The target is an ArsR/SmtB family transcription factor from Hyphomicrobiales, possibly one domain of it.
Target sequence: MNLEEPQALEIFAALSQETRLRMVRALVKAGAEGMAASAVAEAVAVPPSSASFHLAHLERAGLLTSRRESRSIIYSADFSAFSALIEFLMRDCCDGHPDVCLPAIDALSATSCCAPTKDVDQVEETSTLRSNVA
Starting binder, the first parent: SKQLIMKLKVAYTLVEIAAYMVLQRHKKLKKEEKKGPSKKIKKKIKNAKKAFKFLQKQRKFLRKALGDALEDPKFFDDIVKEFEKNQ
The structures and binding effects given here are all computed predictions; none has been measured.

Problem: In the parent, E16 on the binder's first helix forms a salt bridge with target R25. K50 on helix 2 packs against target P103, and D72, in the loop before helix 3, pairs with target R25 through both its charge and its backbone. Determine whether the E16R, K50R, D72W variant retains, exceeds, or falls short of the parent's predicted binding.

Solution: It falls far short of it, by prediction. The model finds no dependable placement for this binder, so no new contacts can be read. E16R likely hurts by setting a positive charge against target R25, though the three replacements are not separated. The parent stays.

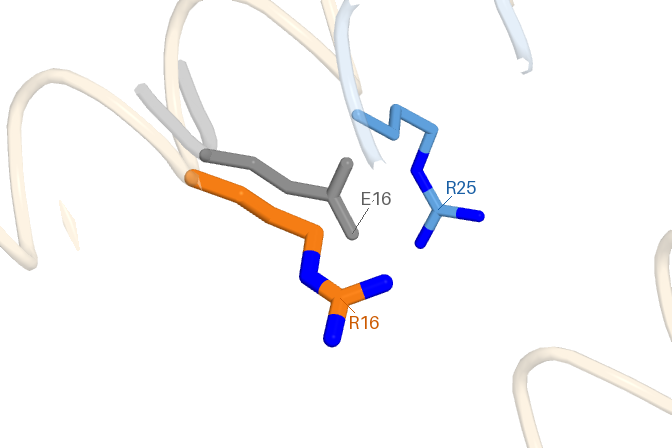
Close-up of E16R laid onto the earlier design's pose, near target R25; the old side chain is gray, the new one orange and the target's residues blue. Here and below, any dashes link polar atoms that lie close in one sampled model; some don't hold up in repeat predictions, and the text doesn't count them.

Problem: M6, near the start of helix 1, packs against target S16, Q17, E18 and L21. L14, on the same helix, packs against target F12, F82 and L85. E71, in the loop, forms a salt bridge with target R22 but lies close to the like-charged E18. Tell me whether M6H, L14V and E71Y together affect how the binder is predicted to bind.

Solution: They seem to: predicted binding weakens greatly. H6 hydrogen-bonds to the backbone of target S16 and Q17 but no longer reaches E18 or L21. V14 only grazes L85, I86 and L89, and Y71 merely brushes E18. Elsewhere A18 gains I86, and Y20 gains a hydrogen bond to the backbone of target V28. A likely factor is that valine is smaller than leucine and tyrosine has no charge to offer R22. The parent is unchanged.

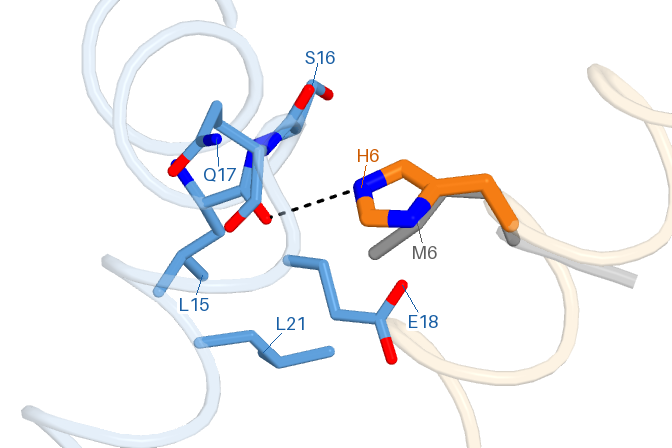
Close-up of M6H with target residues L15, S16, Q17, E18 and L21.

Problem: Two of those helix 1 positions change again, with M6 and L14 making the same contacts as before. Where does the M6N, L14F variant land relative to the parent in predicted binding?

Solution: Below it, by a clear margin. N6 keeps no steady contact with the target. F14 packs on L85, I86 and L89 but gives up F12 and F82. Nearby, K9 loses its salt bridge with target E18 and ends up close to the like-charged R22, V10 loses F12, and I17 gains F79. Asparagine is probably too polar to replace methionine beside L21. The parent carries on.

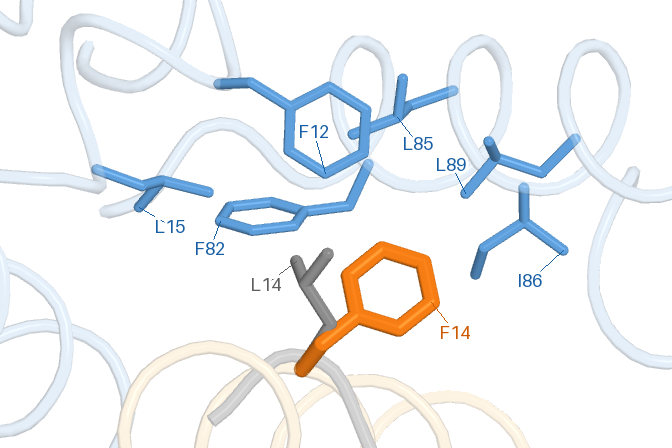
Close-up of L14F with target residues F12, L15, F82, L85, I86 and L89.

Problem: V10, on helix 1, packs against target F12, L15 and L21, all greasy. D72 keeps its salt bridge and backbone hydrogen bond to target R25. Does the pair V10N, D72E confer improved predicted recognition of the target?

Solution: No, predicted recognition worsens sharply. The model settles on no reliable pose, so the new contacts are unknown. D72E preserves the negative charge, so loss of charge there is not the explanation. V10N puts a polar side chain where the partners are greasy, which is the likelier fault. The parent remains.

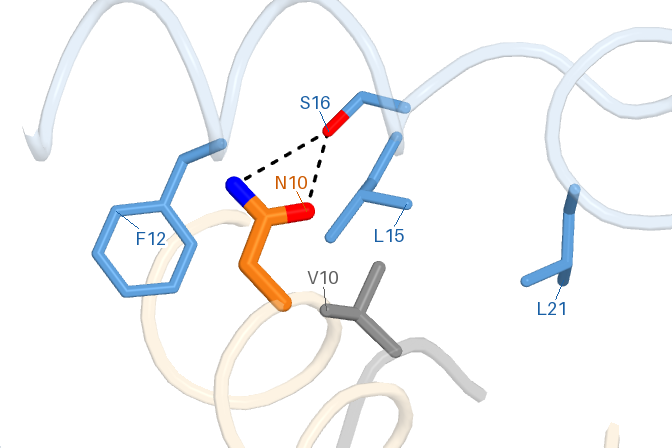
Close-up of V10N with target residues F12, L15, S16 and L21.

Problem: M6 still covers target S16, Q17, E18 and L21, E16 still pairs with target R25, and E71 still pairs with target R22. Determine whether the M6I, E16N, E71D variant retains, exceeds, or falls short of the parent's predicted binding.

Solution: It falls far short of it in the predictions. I6 packs only on S16, and N16 holds nothing steadily. D71 keeps both the salt bridge with R22 and the unfavorable closeness to E18. L14 also loses F12, and D72 loses its backbone hydrogen bond to target R25. Asparagine carries no charge to answer R25, a probable part of the loss. The parent stands.

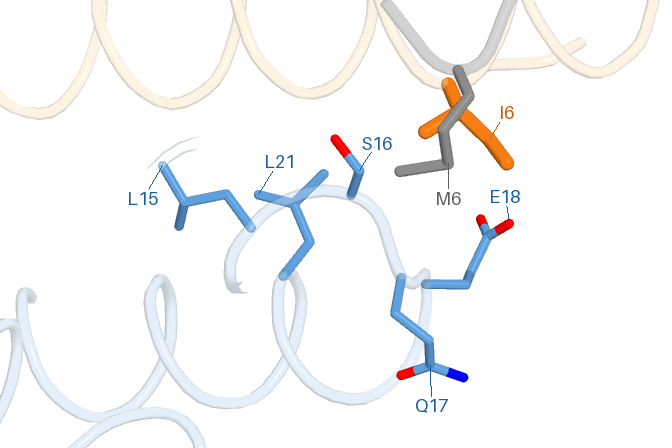
Close-up of M6I with target residues L15, S16, Q17, E18 and L21.

Problem: V10 packs on target F12, L15 and L21, while A51, on helix 2, packs on target A104. Tell me whether V10A with A51M affects predicted binding.

Solution: It seems to: predicted binding weakens greatly. A10 only skims L15 and L21. M51 reaches more of the target, packing on A104, A107 and L108, yet A18 loses its own contact with L108. Alanine is probably too small to fill valine's place, and the wider reach of M51 does not make up for it. The parent is kept.

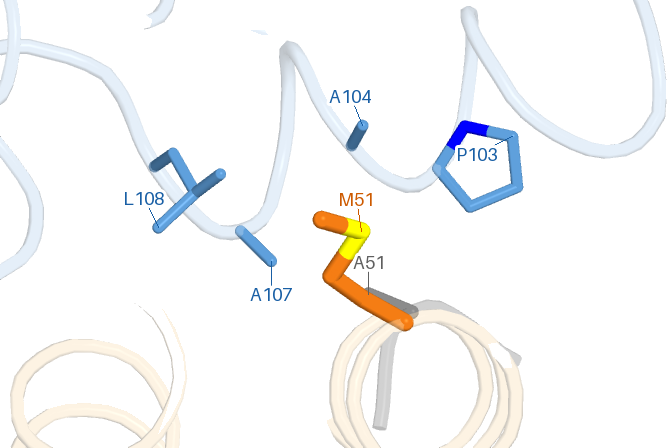
Close-up of A51M with target residues P103, A104, A107 and L108.

Problem: K28, toward the end of helix 1, packs on target S112. E32, one turn further on, has no steady target contact. Where does the K28A, E32A variant land relative to the parent in predicted binding?

Solution: Above it, by a clear margin. Neither new alanine holds a steady contact. The one gain is on helix 2, where K44 now forms a salt bridge with target D106. That pairing may help, but the contacts do not show how the alanines bring it about. Both replacements are carried forward, and this variant becomes the parent.

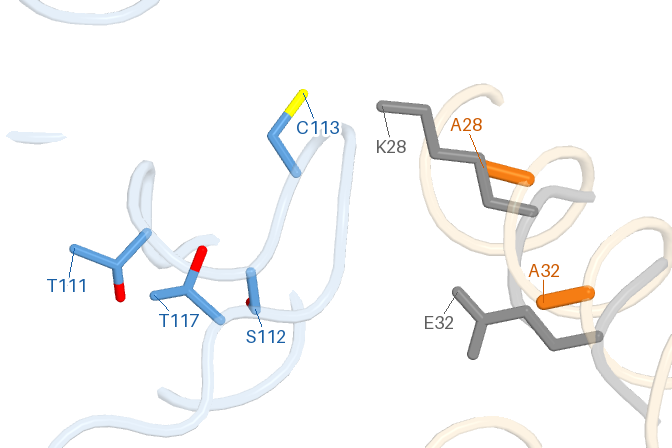
Close-up of K28A and E32A with target residues T111, S112, C113 and T117.

Problem: Q56 and R59 on helix 2 and K85 on helix 3 all lack steady target contact. Does the Q56M, R59E, K85A variant confer improved predicted recognition?

Solution: No; predicted recognition is about the same. The three new side chains also stay clear of the target, and the only new contact is K40 packing on target D121. Replacements away from the interface would be expected to matter little. None is carried forward.

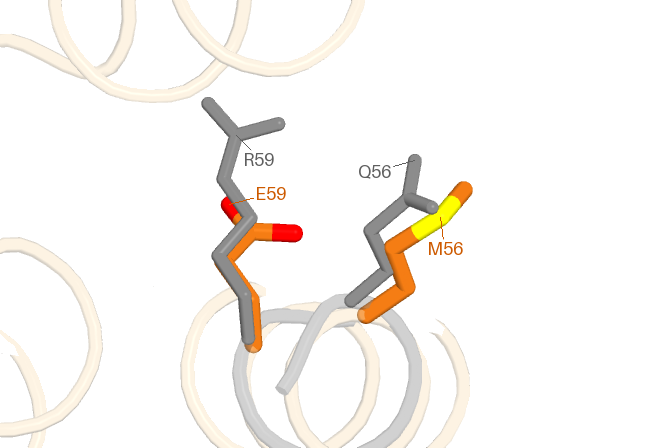
Close-up of Q56M and R59E, with no target residue close enough to be drawn.

Problem: E16 pairs with target R25, and K44 now pairs with target D106. K46, also on helix 2, touches nothing steadily. Determine whether the E16K, K44E, K46I variant retains, exceeds, or falls short of the parent's predicted binding.

Solution: It falls far short of it, by prediction, and no trustworthy pose emerges. Two salt bridges are reversed at once: lysine would face R25, and glutamate would face D106. Repulsion at both is the likely trouble, though neither is tested alone. The parent is unchanged.

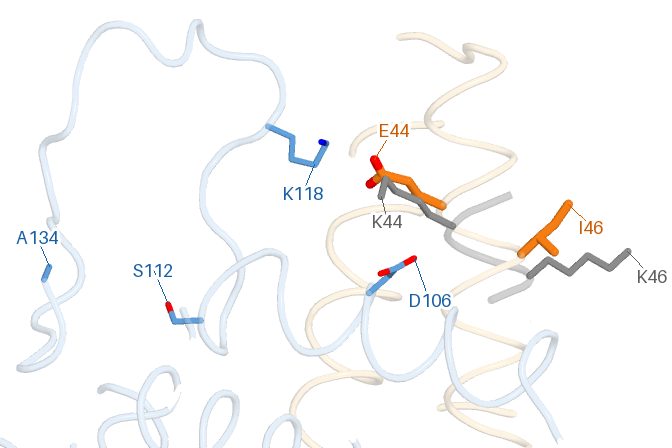
Close-up of K44E and K46I with target residues D106, S112, K118 and A134.

Problem: I17, on helix 1, packs on target V28, F79 and F82. K50, on helix 2, packs on target P103, and A69, in the loop, has no steady contact. Tell me whether I17T, K50L and A69D together affect predicted binding.

Solution: They seem to: predicted binding improves clearly. T17 and L50 keep the contacts of the residues they replace, and D69 still touches nothing. E71 gains a backbone hydrogen bond to target R25, while the binder's own R25 loses one to the backbone of target S112. Leucine may suit proline better than charged lysine does, but the shares of the three are unknown. All three are carried forward in the new parent.

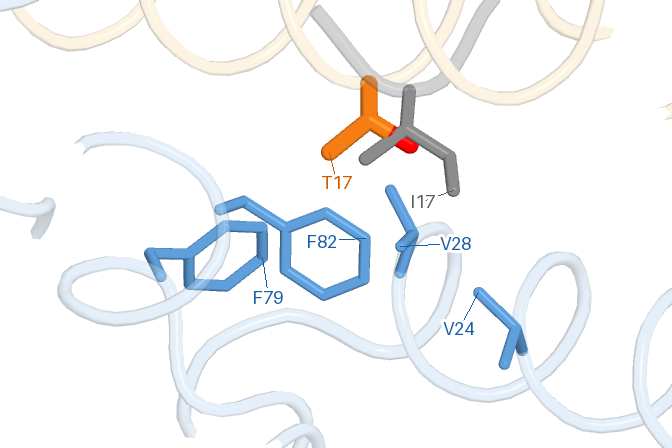
Close-up of I17T with target residues V24, V28, F79 and F82.

Problem: F54, on helix 2, packs on target V100. D72 holds target R25 by a backbone hydrogen bond. Where does the F54I, D72Y variant land relative to the parent in predicted binding?

Solution: Far below it. I54 still packs on V100, but Y72 makes no steady contact. Tyrosine lacks the negative charge that suits a neighbor like R25, so the loop replacement is the more suspect of the two. The parent stays.

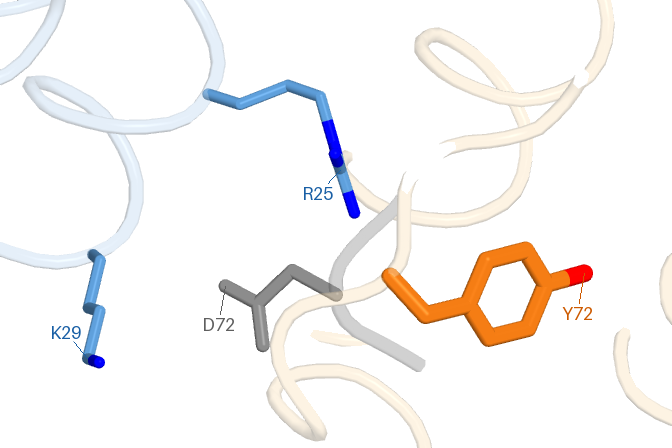
Close-up of D72Y with target residues R25 and K29.

Problem: A28 touches nothing steadily, A51 packs on target A104, and D72 keeps its backbone hydrogen bond to target R25. Does the A28Y, A51Y, D72W variant confer improved predicted recognition?

Solution: No, predicted recognition worsens clearly, even though all three new side chains find partners. Y28 packs on P116, Y51 on P103, A104, A107 and L108, and W72 on R22, R25 and A26 with the backbone hydrogen bond intact. The binder's R25 also gains a salt bridge with target D106. In exchange, A18 loses L108 and M21 loses S83. Bulky side chains may be displacing these neighbors. The parent remains.

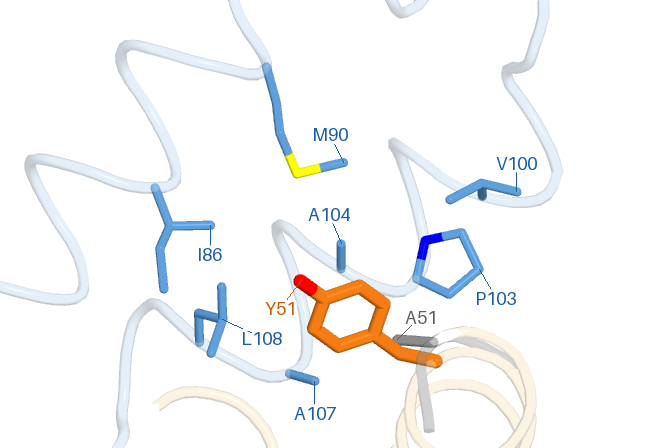
Close-up of A51Y with target residues I86, M90, V100, P103, A104, A107 and L108.

Problem: E16 pairs with target R25, and K35, near the end of helix 1, has no steady contact. N47, on helix 2, packs on target P103 and D106 and hydrogen-bonds to D106. Determine whether the E16D, K35E, N47D variant retains, exceeds, or falls short of the parent's predicted binding.

Solution: It falls clearly short of it in the predictions. D16 keeps the salt bridge and E35 stays idle, but D47 now sits near the like-charged D106. K44 loses its salt bridge with D106, L14 loses F12, and E71 loses its backbone hydrogen bond to target R25. New contacts from T13 and D72 to target R25, and from F54 to M90, do not compensate. Repulsion between D47 and D106 is a reasonable suspect. The parent holds.

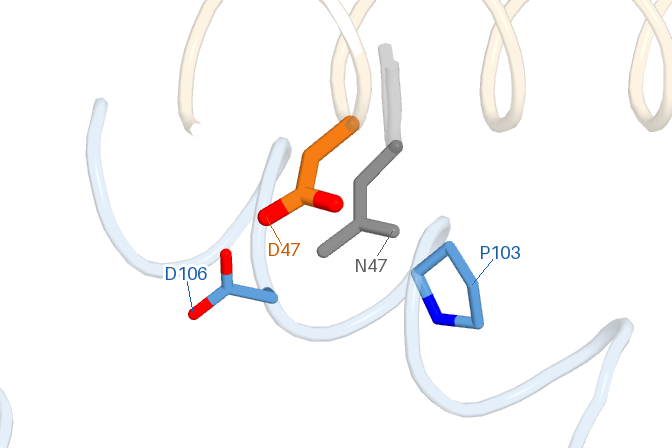
Close-up of N47D with target residues P103 and D106.

Problem: Q24, on helix 1, has no steady contact, A32 only grazes target V123, and F54 packs on target V100. Tell me whether Q24E, A32S and F54M together affect predicted binding.

Solution: They don't appear to; the prediction is about level with the parent. E24 and S32 make no steady contact, and M54 packs on A104 instead of V100. Methionine is also large and greasy, which may be why the swap is tolerated. The parent is not replaced.

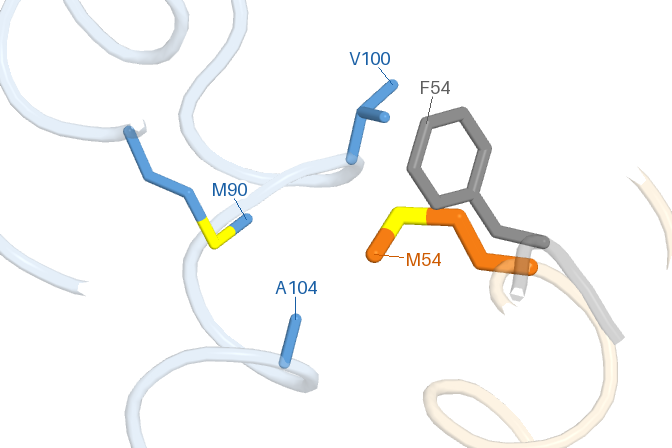
Close-up of F54M with target residues M90, V100 and A104.

Problem: E16 and K44 hold their salt bridges with target R25 and D106, and A48, on helix 2, barely meets target A107. Where does the E16K, K44M, A48K variant land relative to the parent in predicted binding?

Solution: Far below it, again without a pose that can be relied on. K16 would oppose R25, and M44 has no charge for D106. Losing both pairings probably contributes, while the part played by A48K cannot be told. The parent is retained.

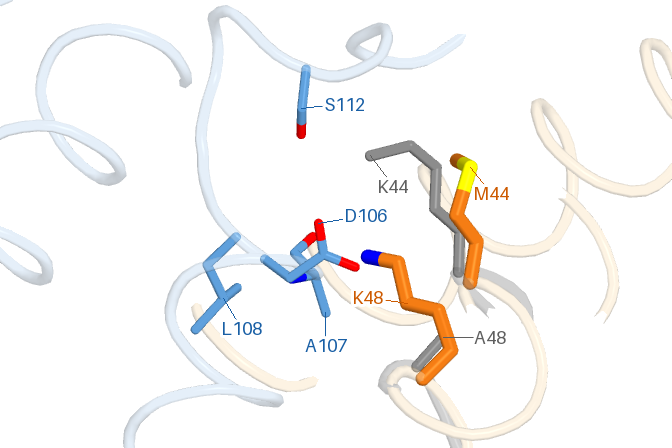
Close-up of K44M and A48K laid onto the earlier design's pose, with target residues D106, A107, L108 and S112.

Problem: T17 packs on target V28, F79 and F82, G36 lies in a loop away from the target, and F75, on helix 3, packs on target V28 and K29. Does the T17F, G36M, F75W variant confer improved predicted recognition?

Solution: No, predicted recognition worsens sharply. F17 packs on V24, R25, V28 and F82 but leaves F79. M36 is idle, and W75 keeps V28 and K29. A18 gains I86 and D72 regains a salt bridge with target R25, yet L14 loses F82, N47 no longer packs on D106, and E71 loses its backbone hydrogen bond. The larger F17 may crowd its neighbors. The parent stays.

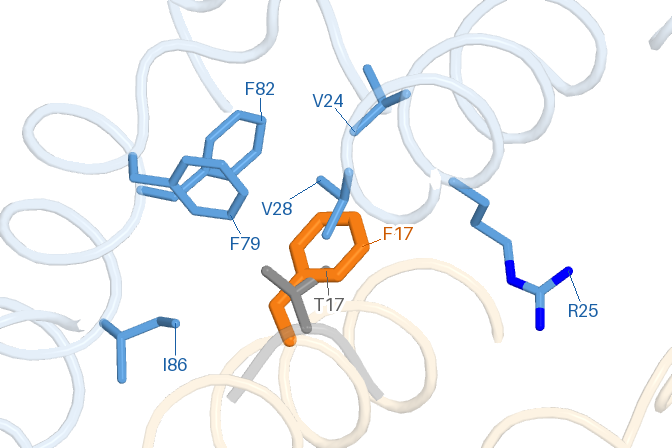
Close-up of T17F with target residues V24, R25, V28, F79, F82 and I86.

Problem: T13, on helix 1, packs on target L21 and R25, and F54 packs on target V100. E71 has its salt bridge with target R22 and its backbone hydrogen bond to target R25. Determine whether the T13F, F54V, E71L variant retains, exceeds, or falls short of the parent's predicted binding.

Solution: It falls clearly short of it, by prediction. F13 spreads over L15, L21, V24, R25, V28 and F82, and V54 keeps V100. L71, however, holds nothing steadily, and Y20 loses V28. Leucine cannot pair with R22, which may outweigh what F13 gains. The parent is unchanged.

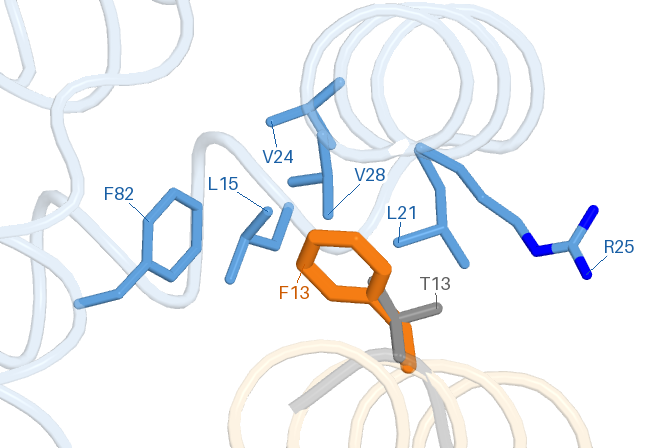
Close-up of T13F with target residues L15, L21, V24, R25, V28 and F82.

Problem: Which design is the overall best, and what does this target want from a binder?

Solution: The best is the parent that carries K28A, E32A, I17T, K50L and A69D, predicted to bind far better than the starting binder.
Best binder: SKQLIMKLKVAYTLVETAAYMVLQRHKALKKAEKKGPSKKIKKKIKNAKLAFKFLQKQRKFLRKALGDDLEDPKFFDDIVKEFEKNQ

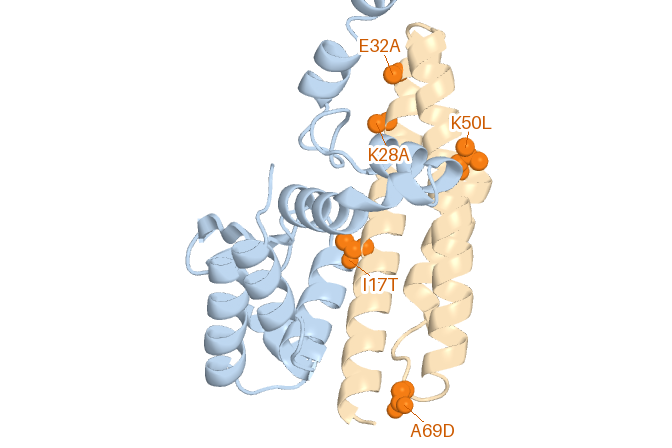
The whole final complex, with the target pale blue, the binder pale orange and the side chains that differ from the start as orange spheres.

Every trial combines replacements, so these lessons are what the predictions favor, not proven effects of single residues. Helix 1 carries much of the interface. The predictions favor greasy side chains of the right size at M6, V10 and L14, facing target F12, L21, F82 and L85; polar, smaller or differently shaped substitutes there appear only in losing variants. T13 and T17 do well as modest side chains, and phenylalanine at either adds contacts without a predicted gain.

Charge matters at the edges. Position 16 wants a negative charge for target R25, and lysine or arginine there is best avoided. K44 suits target D106, while N47 should probably stay neutral. E71 answers target R22, and D72 sits well beside target R25, though even D72E appears in a losing pair.

On helix 2, leucine at 50 is favored against P103, a small residue at 51 against A104, and a large greasy one at 54, where methionine is tolerated. Alanine serves well at 28 and 32. The broadest caution is that more contact is not the same as better predicted binding.